Interviewer: The target is hydroxyisourate hydrolase from Dothideomycetes: MPQSSPTARLKTLTSHLAATPSAAHALVMPATRPPITCHILDTLSGLPARNIPVTVELLSPTREGKIVFEAVTNDDGRIPAWTAVSSDGNGNVLDMQALFETFEQGADMKWVARFDVLRYFADRNIKPFFPEVEIRFLTSGFGSDANGEERGHWHVPLLLGPYSYTTYRGS

The starting binder is an antibody Fv: VH: QITLKESGPTLVKPTQTLTLTCTFSGFSLSTDGGIDSWIRQPPGKALEWLASILVNDVKFYNPSLKSRLTVTKDTSKNQVVLTMTNMDPVDTATYYCARLDDLAIVYWGQGTLVTVSS VL: DIQMTQSPSSLSTSVGDRVTITCRASQDISSLLAWYQQKPGKAPKLLIYDATSLQSGVASRFSGSGSGTDFTFTISSLQPEDVATYFCQQQSILLMTFGQGTKLEIK

Predicted starting complex, target first:
């Protein structure tokens, strides 16, 4: 791939992807998952935690503007896709996969996930200790190494209670 | 390759305490998060969940059996241990340890049949 | 406590036939339901998770559908090696419950 600025490469990749869908394989191709996925389970009920707003923000490497993706958990308590939030004034629409591909192979990126849990518990007549849960994590080793091994996905599970929570490196 | 193996007695007498150990290979309990569970299957019957333990030592127990169950882990030995008190012939079952991957049971031990009889 | 009711309890059919097994939850569990295959004397094997997702390494003739309370497991064309007991599981870390199982045989 030609060497270019990360912002210019993101624009080019986003435009190319929008212009060249493969109609021949649309119905049989499995949906690709984003590089970062989350899953929230309510440990009080044992059921998925639906309709929780979640953001993930890139903390490092530092970029012009703030790079944030947002979503709301679905009925399974999962996030199958992210929506970019433009905060840098450039108006660029970012795709999370395309963003990852602008980094050097093997790069470490630091993220924070923010789970806005207050309304979820308020709707259930529960006053939680946590109004928000923040989880900082690393997406380390993106891309292929010299041996052809690939890393392109990180899972951030949240086991959520009103007075405690647990996270761990998922698969 | 992740593997789980149950070990412990195969025969216990009524009222005795059963202790079963699950030994993990291919990952480390001290560094790899997850949910590890004990599940039993009486002969010819449905599976029954017994207990689960998380990396931060949070524990969940089947409410109908909670007074009889203790689950612990020993990260230095890469083991999860189940203790079940006051065994009865109705507790005769194959006991499995299991590891969940995102709420589905992906890794199962081979199972160990425990018979409770005098 | 969520109960899982599975039907039929046993099924006998021919190689190449389509097999359908159902599982009903006593309350809404969204899509958090798994299907397992268990052969005699063996540990269960995960086939389907999240109601519809095929586990890695599992043959494409196996599929799942449904959400909420009603779920269906299908083998599109029964093979001899599919003789086993099949059961569903409500996916949870708390009060995890299982269907009673369906014993599948070939005529």
């Amino acid at each position: 791939m030609p060497q270019s600025s990360p912002t210019a490469r993101l624009k080019t990749l986003t435009s190319h992807l929008a212009a060249t869908p493969s109609a021949a394989h649309a119905l049989v191709m499995p949906a690709t998952r984003p590089p970062i996925t989350c899953h929230i389970l309510d440990t009080l009920s044992g059921l998925p935690a639906r309709n929780i707003p979640v953001t993930v923000e890139l903390l490092s490497p530092t970029r012009e503007g703030k790079i944030v993706f947002e979503a709301v958990t679905n009925d399974d308590g999962r996030i199958p896709a992210w929506t970019a939030v433009s905060s840098d004034g450039n108006g660029n629409v970012l795709d999370m996969q395309a963003l990852f591909e602008t980094f050097e192979q093997g790069a470490d990126m630091k993220w924070v996930a923010r789970f806005d849990v207050l309304r979820y518990f308020a709707d259930r007549n529960i006053k939680p200790f946590f109004p928000e849960v923040e989880i900082r994590f690393l997406t380390s080793g993106f891309g292929s190494d010299a041996n052809g091994e690939e890393r392109g996905h990180w899972h951030v599970p949240l086991l959520l209670g009103p007075y405690s929570y647990t996270t761990y490196r998922g698969s | 390759q992740i593997t789980l193996k149950e070990s412990g007695p195969t025969l216990v007498k009524p009222t005795q305490t059963l202790t079963l150990t699950c030994t993990f290979s291919g990952f480390s309990l001290s560094t790899d998060g997850g949910i590890d569970s004990w599940i039993r299957q009486p002969p010819g019957k449905a599976l029954e969940w017994l207990a689960s333990i998380l990396v931060n030592d949070v524990k969940f127990y089947n409410p109908s059996l909670k007074s009889r169950l203790t689950v612990t882990k020993d990260t230095s030995k890469n083991q999860v241990v189940l203790t079940m008190t006051n065994m009865d012939p109705v507790d005769t079952a194959t006991y499995y340890c299991a590891r969940l991957d995102d709420l589905a049971i992906v890794y199962w031990g081979q199972g160990t049949l425990v018979t409770v009889s005098s | 406590d969520i109960q899982m009711t599975q039907s039929p309890s046993s099924l006998s059919t021919s190689v190449g036939d389509r097999v359908t097994i159902t599982c009903r939850a006593s309350q809404d569990i969204s899509s958090l339901l798994a299907w397992y295959q268990q052969k005699p004397g063996k540990a269960p094997k995960l086939l389907i998770y999240d109601a519809t997702s095929l586990q890695s390494g599992v043959a494409s003739r196996f599929s799942g559908s449904g959400s909420g309370t009603d779920f269906t497991f299908t083998i599109s064309s029964l093979q001899p090696e599919d003789v086993a007991t099949y059961f569903c599981q409500q996916q949870s870390i708390l009060l995890m419950t299982f269907g009673q199982g369906t014993k599948l045989e070939i005529k």

Where do they meet?

Designer: Heavy-chain residues carry H:, light-chain residues carry L:, and target residues have no prefix, with each chain numbered sequentially. All structures and binding effects here are computed predictions, not experimental findings.

CDR-H3 lies against H39 and L41, while CDR-H2 and CDR-L3 cover L159. Around this largely nonpolar patch, binder aspartates form salt bridges with R50, R78 and R169.

Interviewer: How does D to H at position H:101 stack up against the starting design?

Designer: Behind it in predicted binding, so the start remains the current lead. This CDR-H3 aspartate hydrogen-bonds to S171. Histidine is bulkier and lacks the negative charge, which may matter, but the variant cannot be placed reliably on the target.

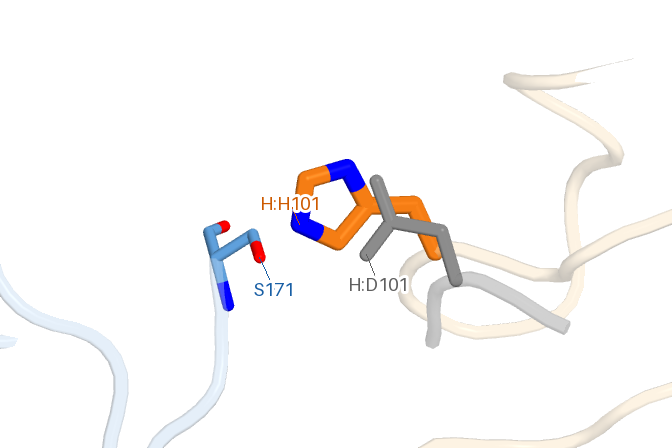
D to H at position H:101 beside S171, with the old side chain gray, the new one orange and the target blue. Dashes in these pictures mark polar contacts in a single prediction; only those that persist from model to model count as bonds in the text.

Interviewer: Would you estimate that L to W at position H:103 improves, impairs or maintains binding?

Designer: It likely improves binding, and this becomes the current lead. The CDR-H3 leucine rests against H39 and L41; tryptophan keeps both and reaches I40, so its broad ring probably covers that strand more fully. Elsewhere, the H:T31 backbone gains a hydrogen bond to R169, and L:L94 meets L41.

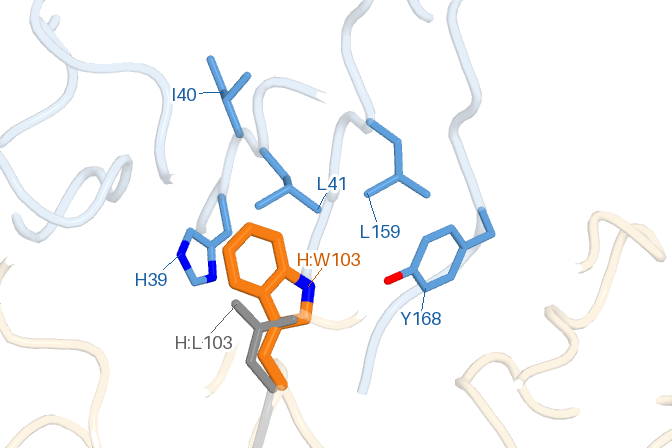
L to W at position H:103 near H39, I40 and L41, with the old binder laid onto the new pose.

Interviewer: What is the expected outcome of L to K at position H:100?

Designer: Binding is likely much impaired, so leucine stays. This CDR-H3 residue only grazes S171, and the lysine variant has no dependable pose, so contacts don't explain the loss. Perhaps leucine supports the loop in a way a charged side chain cannot.

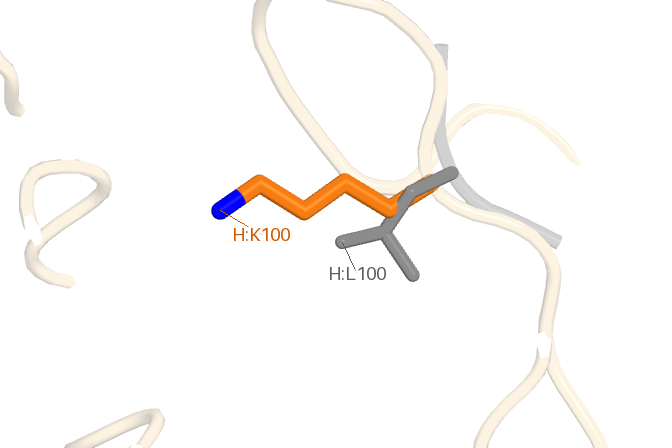
L to K at position H:100, with the variant laid onto the earlier design's pose.

Interviewer: So if I introduce L to F at position L:32, does binding go down?

Designer: Yes, it is predicted to drop, and leucine is kept. In CDR-L1, it sits against P48 and D76. Phenylalanine meets D76 and R78, leaving P48, and the binder docks differently. The rigid ring may not fit the original arrangement.

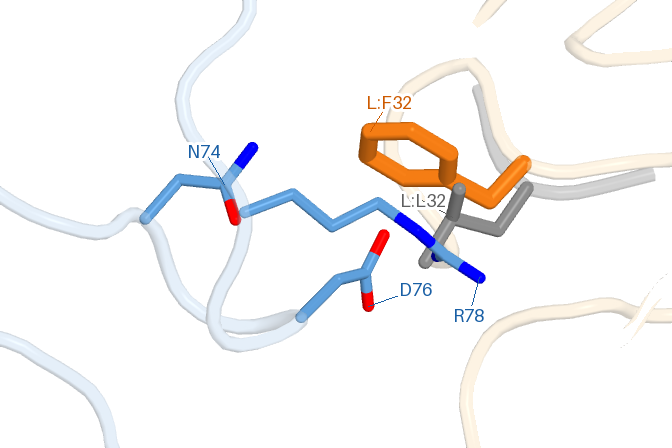
L to F at position L:32 near N74, D76 and R78, with the old binder laid onto the new pose.

Interviewer: Does D to N at position H:32 improve recognition of the target?

Designer: No, predicted recognition is essentially unaffected, and the current lead stands. The CDR-H1 aspartate forms a salt bridge with R169, whereas neutral asparagine makes no lasting target contact. That bridge apparently adds little, as is common when water competes for the charges.

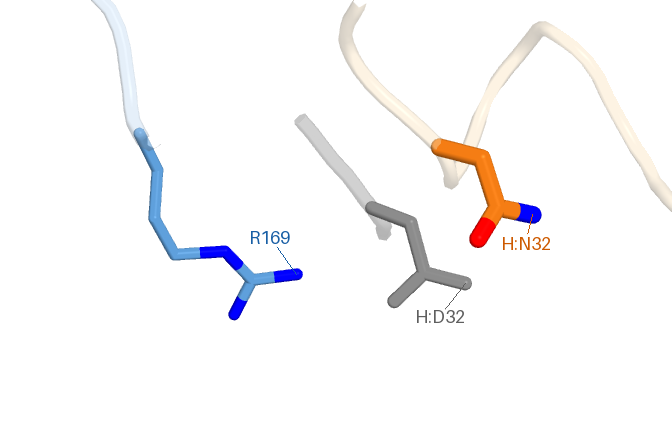
D to N at position H:32 beside R169.

Interviewer: How does L to H at position H:54 compare with the current lead?

Designer: Far behind it in predicted binding, so it is dropped. In the current lead, this CDR-H2 leucine leans on Y168. A polar imidazole may be a poor substitute there, though the variant gives no trustworthy pose to inspect.

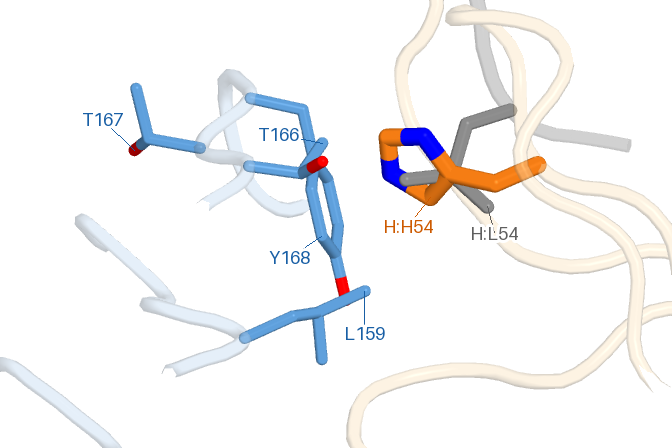
L to H at position H:54 near L159, T166, T167 and Y168.

Interviewer: Does S to K at position L:31 improve, impair or maintain binding?

Designer: It likely maintains binding, and serine stays. The backbone hydrogen bond from this CDR-L1 residue to D76 gives way to a glancing touch. L:S30 loses its hydrogen bond to D76, L:L32 its packing there, and L:D28 its salt bridge with R50. Meanwhile H:W103 gains contact with L159, which may compensate.

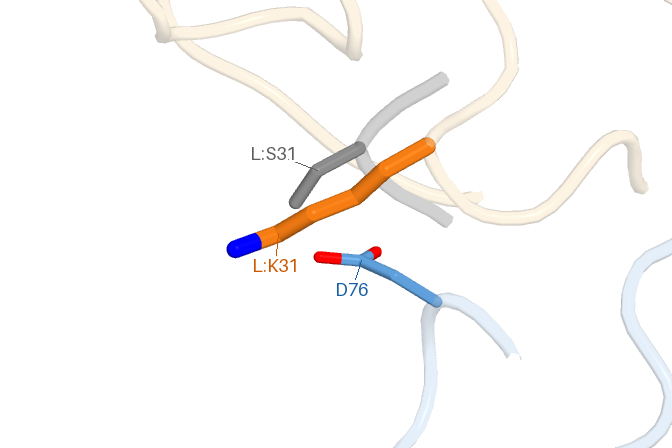
S to K at position L:31 beside D76.

Interviewer: What should I expect from I to P at position L:93?

Designer: Likely improved binding, making this the current lead, with H:W103 retained. The CDR-L3 isoleucine touches L41 and L159; proline keeps only L41. The pose shifts, and the H:D102 backbone gains a hydrogen bond to R78, while H:I35 and H:L54 leave Y168 and H:F60 leaves L159. Those contacts alone hardly explain a gain. Proline restricts the backbone and may hold the loop in a favorable shape.

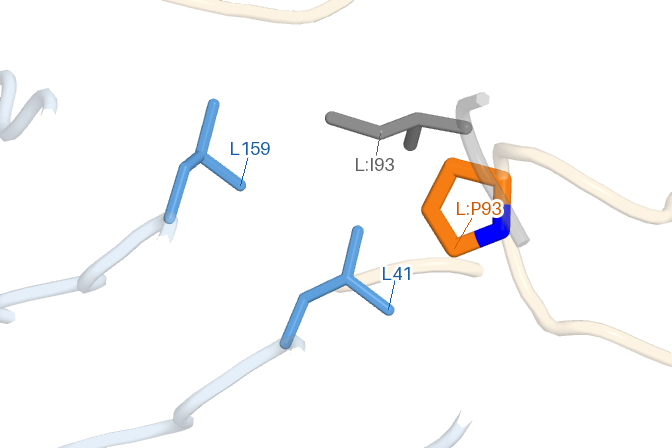
I to P at position L:93 near L41 and L159.

Interviewer: If I introduce L to V at position L:94, does binding go down?

Designer: No, it is predicted to go up, so valine joins the current lead. Leucine here in CDR-L3 contacts L41, T43 and G46, while valine contacts just L41. The pose shifts again: H:I35 and H:L54 regain Y168, and H:N56 hydrogen-bonds to the T167 backbone. H:D32 loses its salt bridge with R169, and H:D102 loses hydrogen bonds to R78 and H155. The shorter side chain may let the heavy chain settle against Y168.

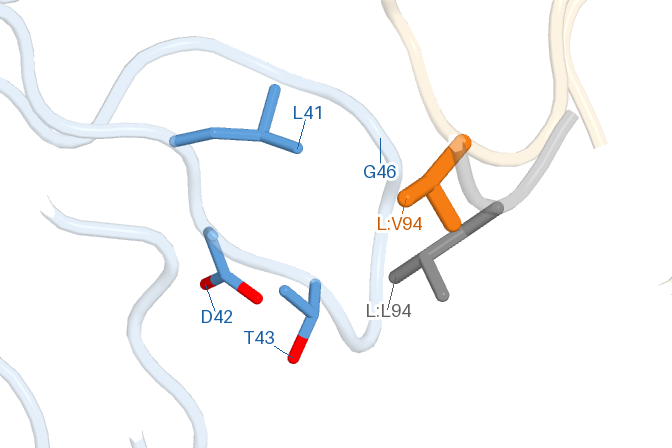
L to V at position L:94 near L41, D42, T43 and G46.

Interviewer: Does G to A at position H:34 confer better recognition?

Designer: No, modelled recognition is about the same, so glycine remains. This CDR-H1 residue only brushes Y168, and alanine's added methyl finds no steady partner on the target.

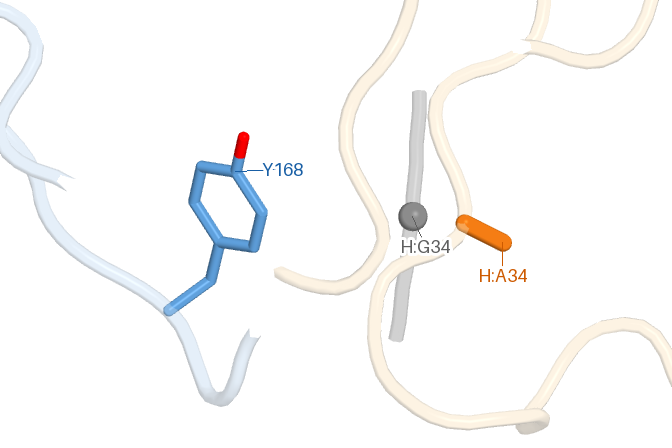
G to A at position H:34 beside Y168.

Interviewer: How does G to Y at position H:26 stack up?

Designer: Roughly level in predicted binding, and the replacement is not kept. The CDR-H1 glycine scarcely reaches A23, and even tyrosine's large ring makes no persistent contact, suggesting a peripheral position.

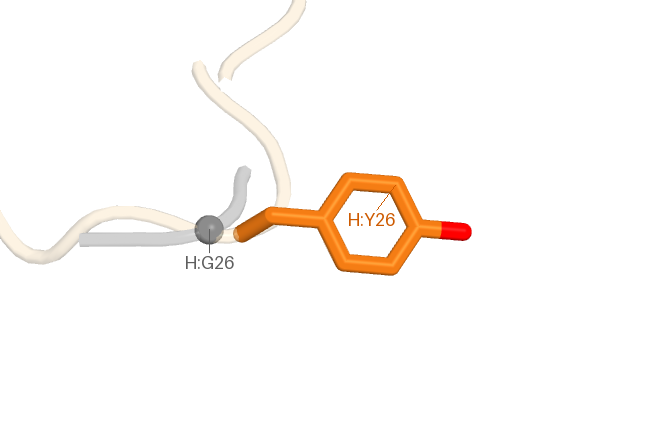
G to Y at position H:26.

Interviewer: What is your estimate for S to T at position L:56?

Designer: It likely maintains binding, leaving the current lead unchanged. The CDR-L2 serine skims V28, and threonine has no stable hold on the target. H:D101 loses its hydrogen bond to the A26 backbone, at no evident cost.

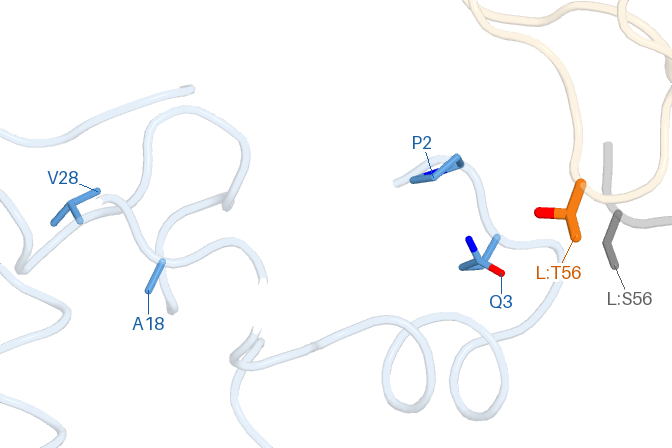
S to T at position L:56 with P2, Q3, A18 and V28.

Interviewer: What outcome do you expect from L to H at position H:54, now in this current lead?

Designer: Binding is likely much impaired, as in the earlier trial, so leucine stays. It now nestles against both L159 and Y168, whereas histidine hardly reaches Y168. Hydrogen bonds from H:N56 to T166 and from L:S92 to the G46 backbone disappear, though H:W103 gains one to Y168. Both trials suggest a need for nonpolar packing here.

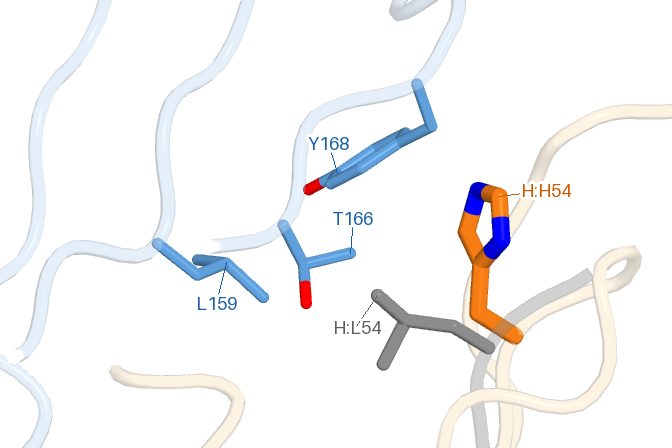
L to H at position H:54 near L159, T166 and Y168.

Interviewer: And if I introduce S to F at position L:30, does binding go down?

Designer: Yes, predicted binding drops, and serine is retained. This CDR-L1 residue fits against D75 and D76, hydrogen-bonding to the latter. Phenylalanine gives up D76 and lies against P48, R50 and D75. The pose shifts, costing H:N56 its hydrogen bond to the T167 backbone and H:D101 those to the A26 and L27 backbones. A small polar group probably suits this acidic loop better.

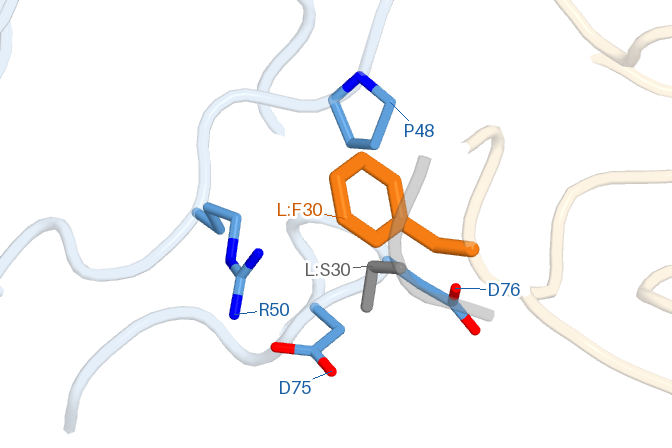
S to F at position L:30 near P48, R50, D75 and D76.

Interviewer: Which design comes out best overall?

Designer: The one combining L to W at position H:103, I to P at position L:93 and L to V at position L:94. Its predicted binding is far better than the start's, and its interface is modelled with confidence. Its sequence is: VH: QITLKESGPTLVKPTQTLTLTCTFSGFSLSTDGGIDSWIRQPPGKALEWLASILVNDVKFYNPSLKSRLTVTKDTSKNQVVLTMTNMDPVDTATYYCARLDDWAIVYWGQGTLVTVSS VL: DIQMTQSPSSLSTSVGDRVTITCRASQDISSLLAWYQQKPGKAPKLLIYDATSLQSGVASRFSGSGSGTDFTFTISSLQPEDVATYFCQQQSPVLMTFGQGTKLEIK

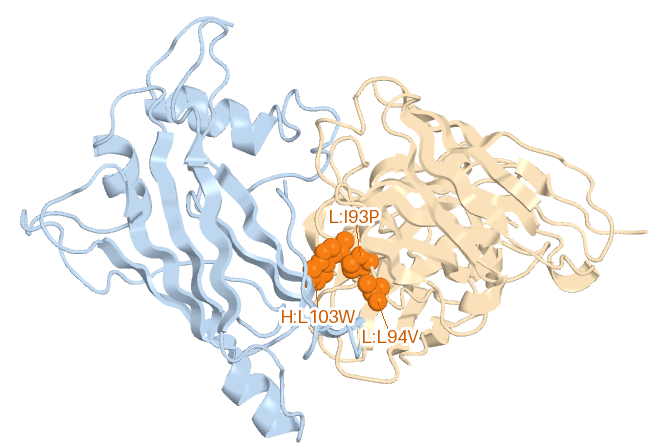
The whole final complex, with the target pale blue, the binder pale orange and side chains that differ from the start as orange spheres.

Interviewer: So what does this target want from a binder?

Designer: The predictions favor a closely fitted nonpolar center: a broad aromatic at H:103 over H39, I40, L41 and L159, compact proline and valine at L:93 and L:94 against L41, and leucine at H:54 against L159 and Y168. Around it, they favor aspartate at H:101 for hydrogen bonding and a small polar residue at L:30 beside D76. The best design also pairs H:D102 and L:D50 with R78, though no trial replaces either.

They argue against histidine at H:54 or H:101, phenylalanine at L:30 or L:32, and lysine at H:100, even though leucine there hardly meets the target. The replacements at H:26, H:32, H:34, L:31 and L:56 make little predicted difference, so neither a lost salt bridge nor extra bulk at the edge necessarily matters.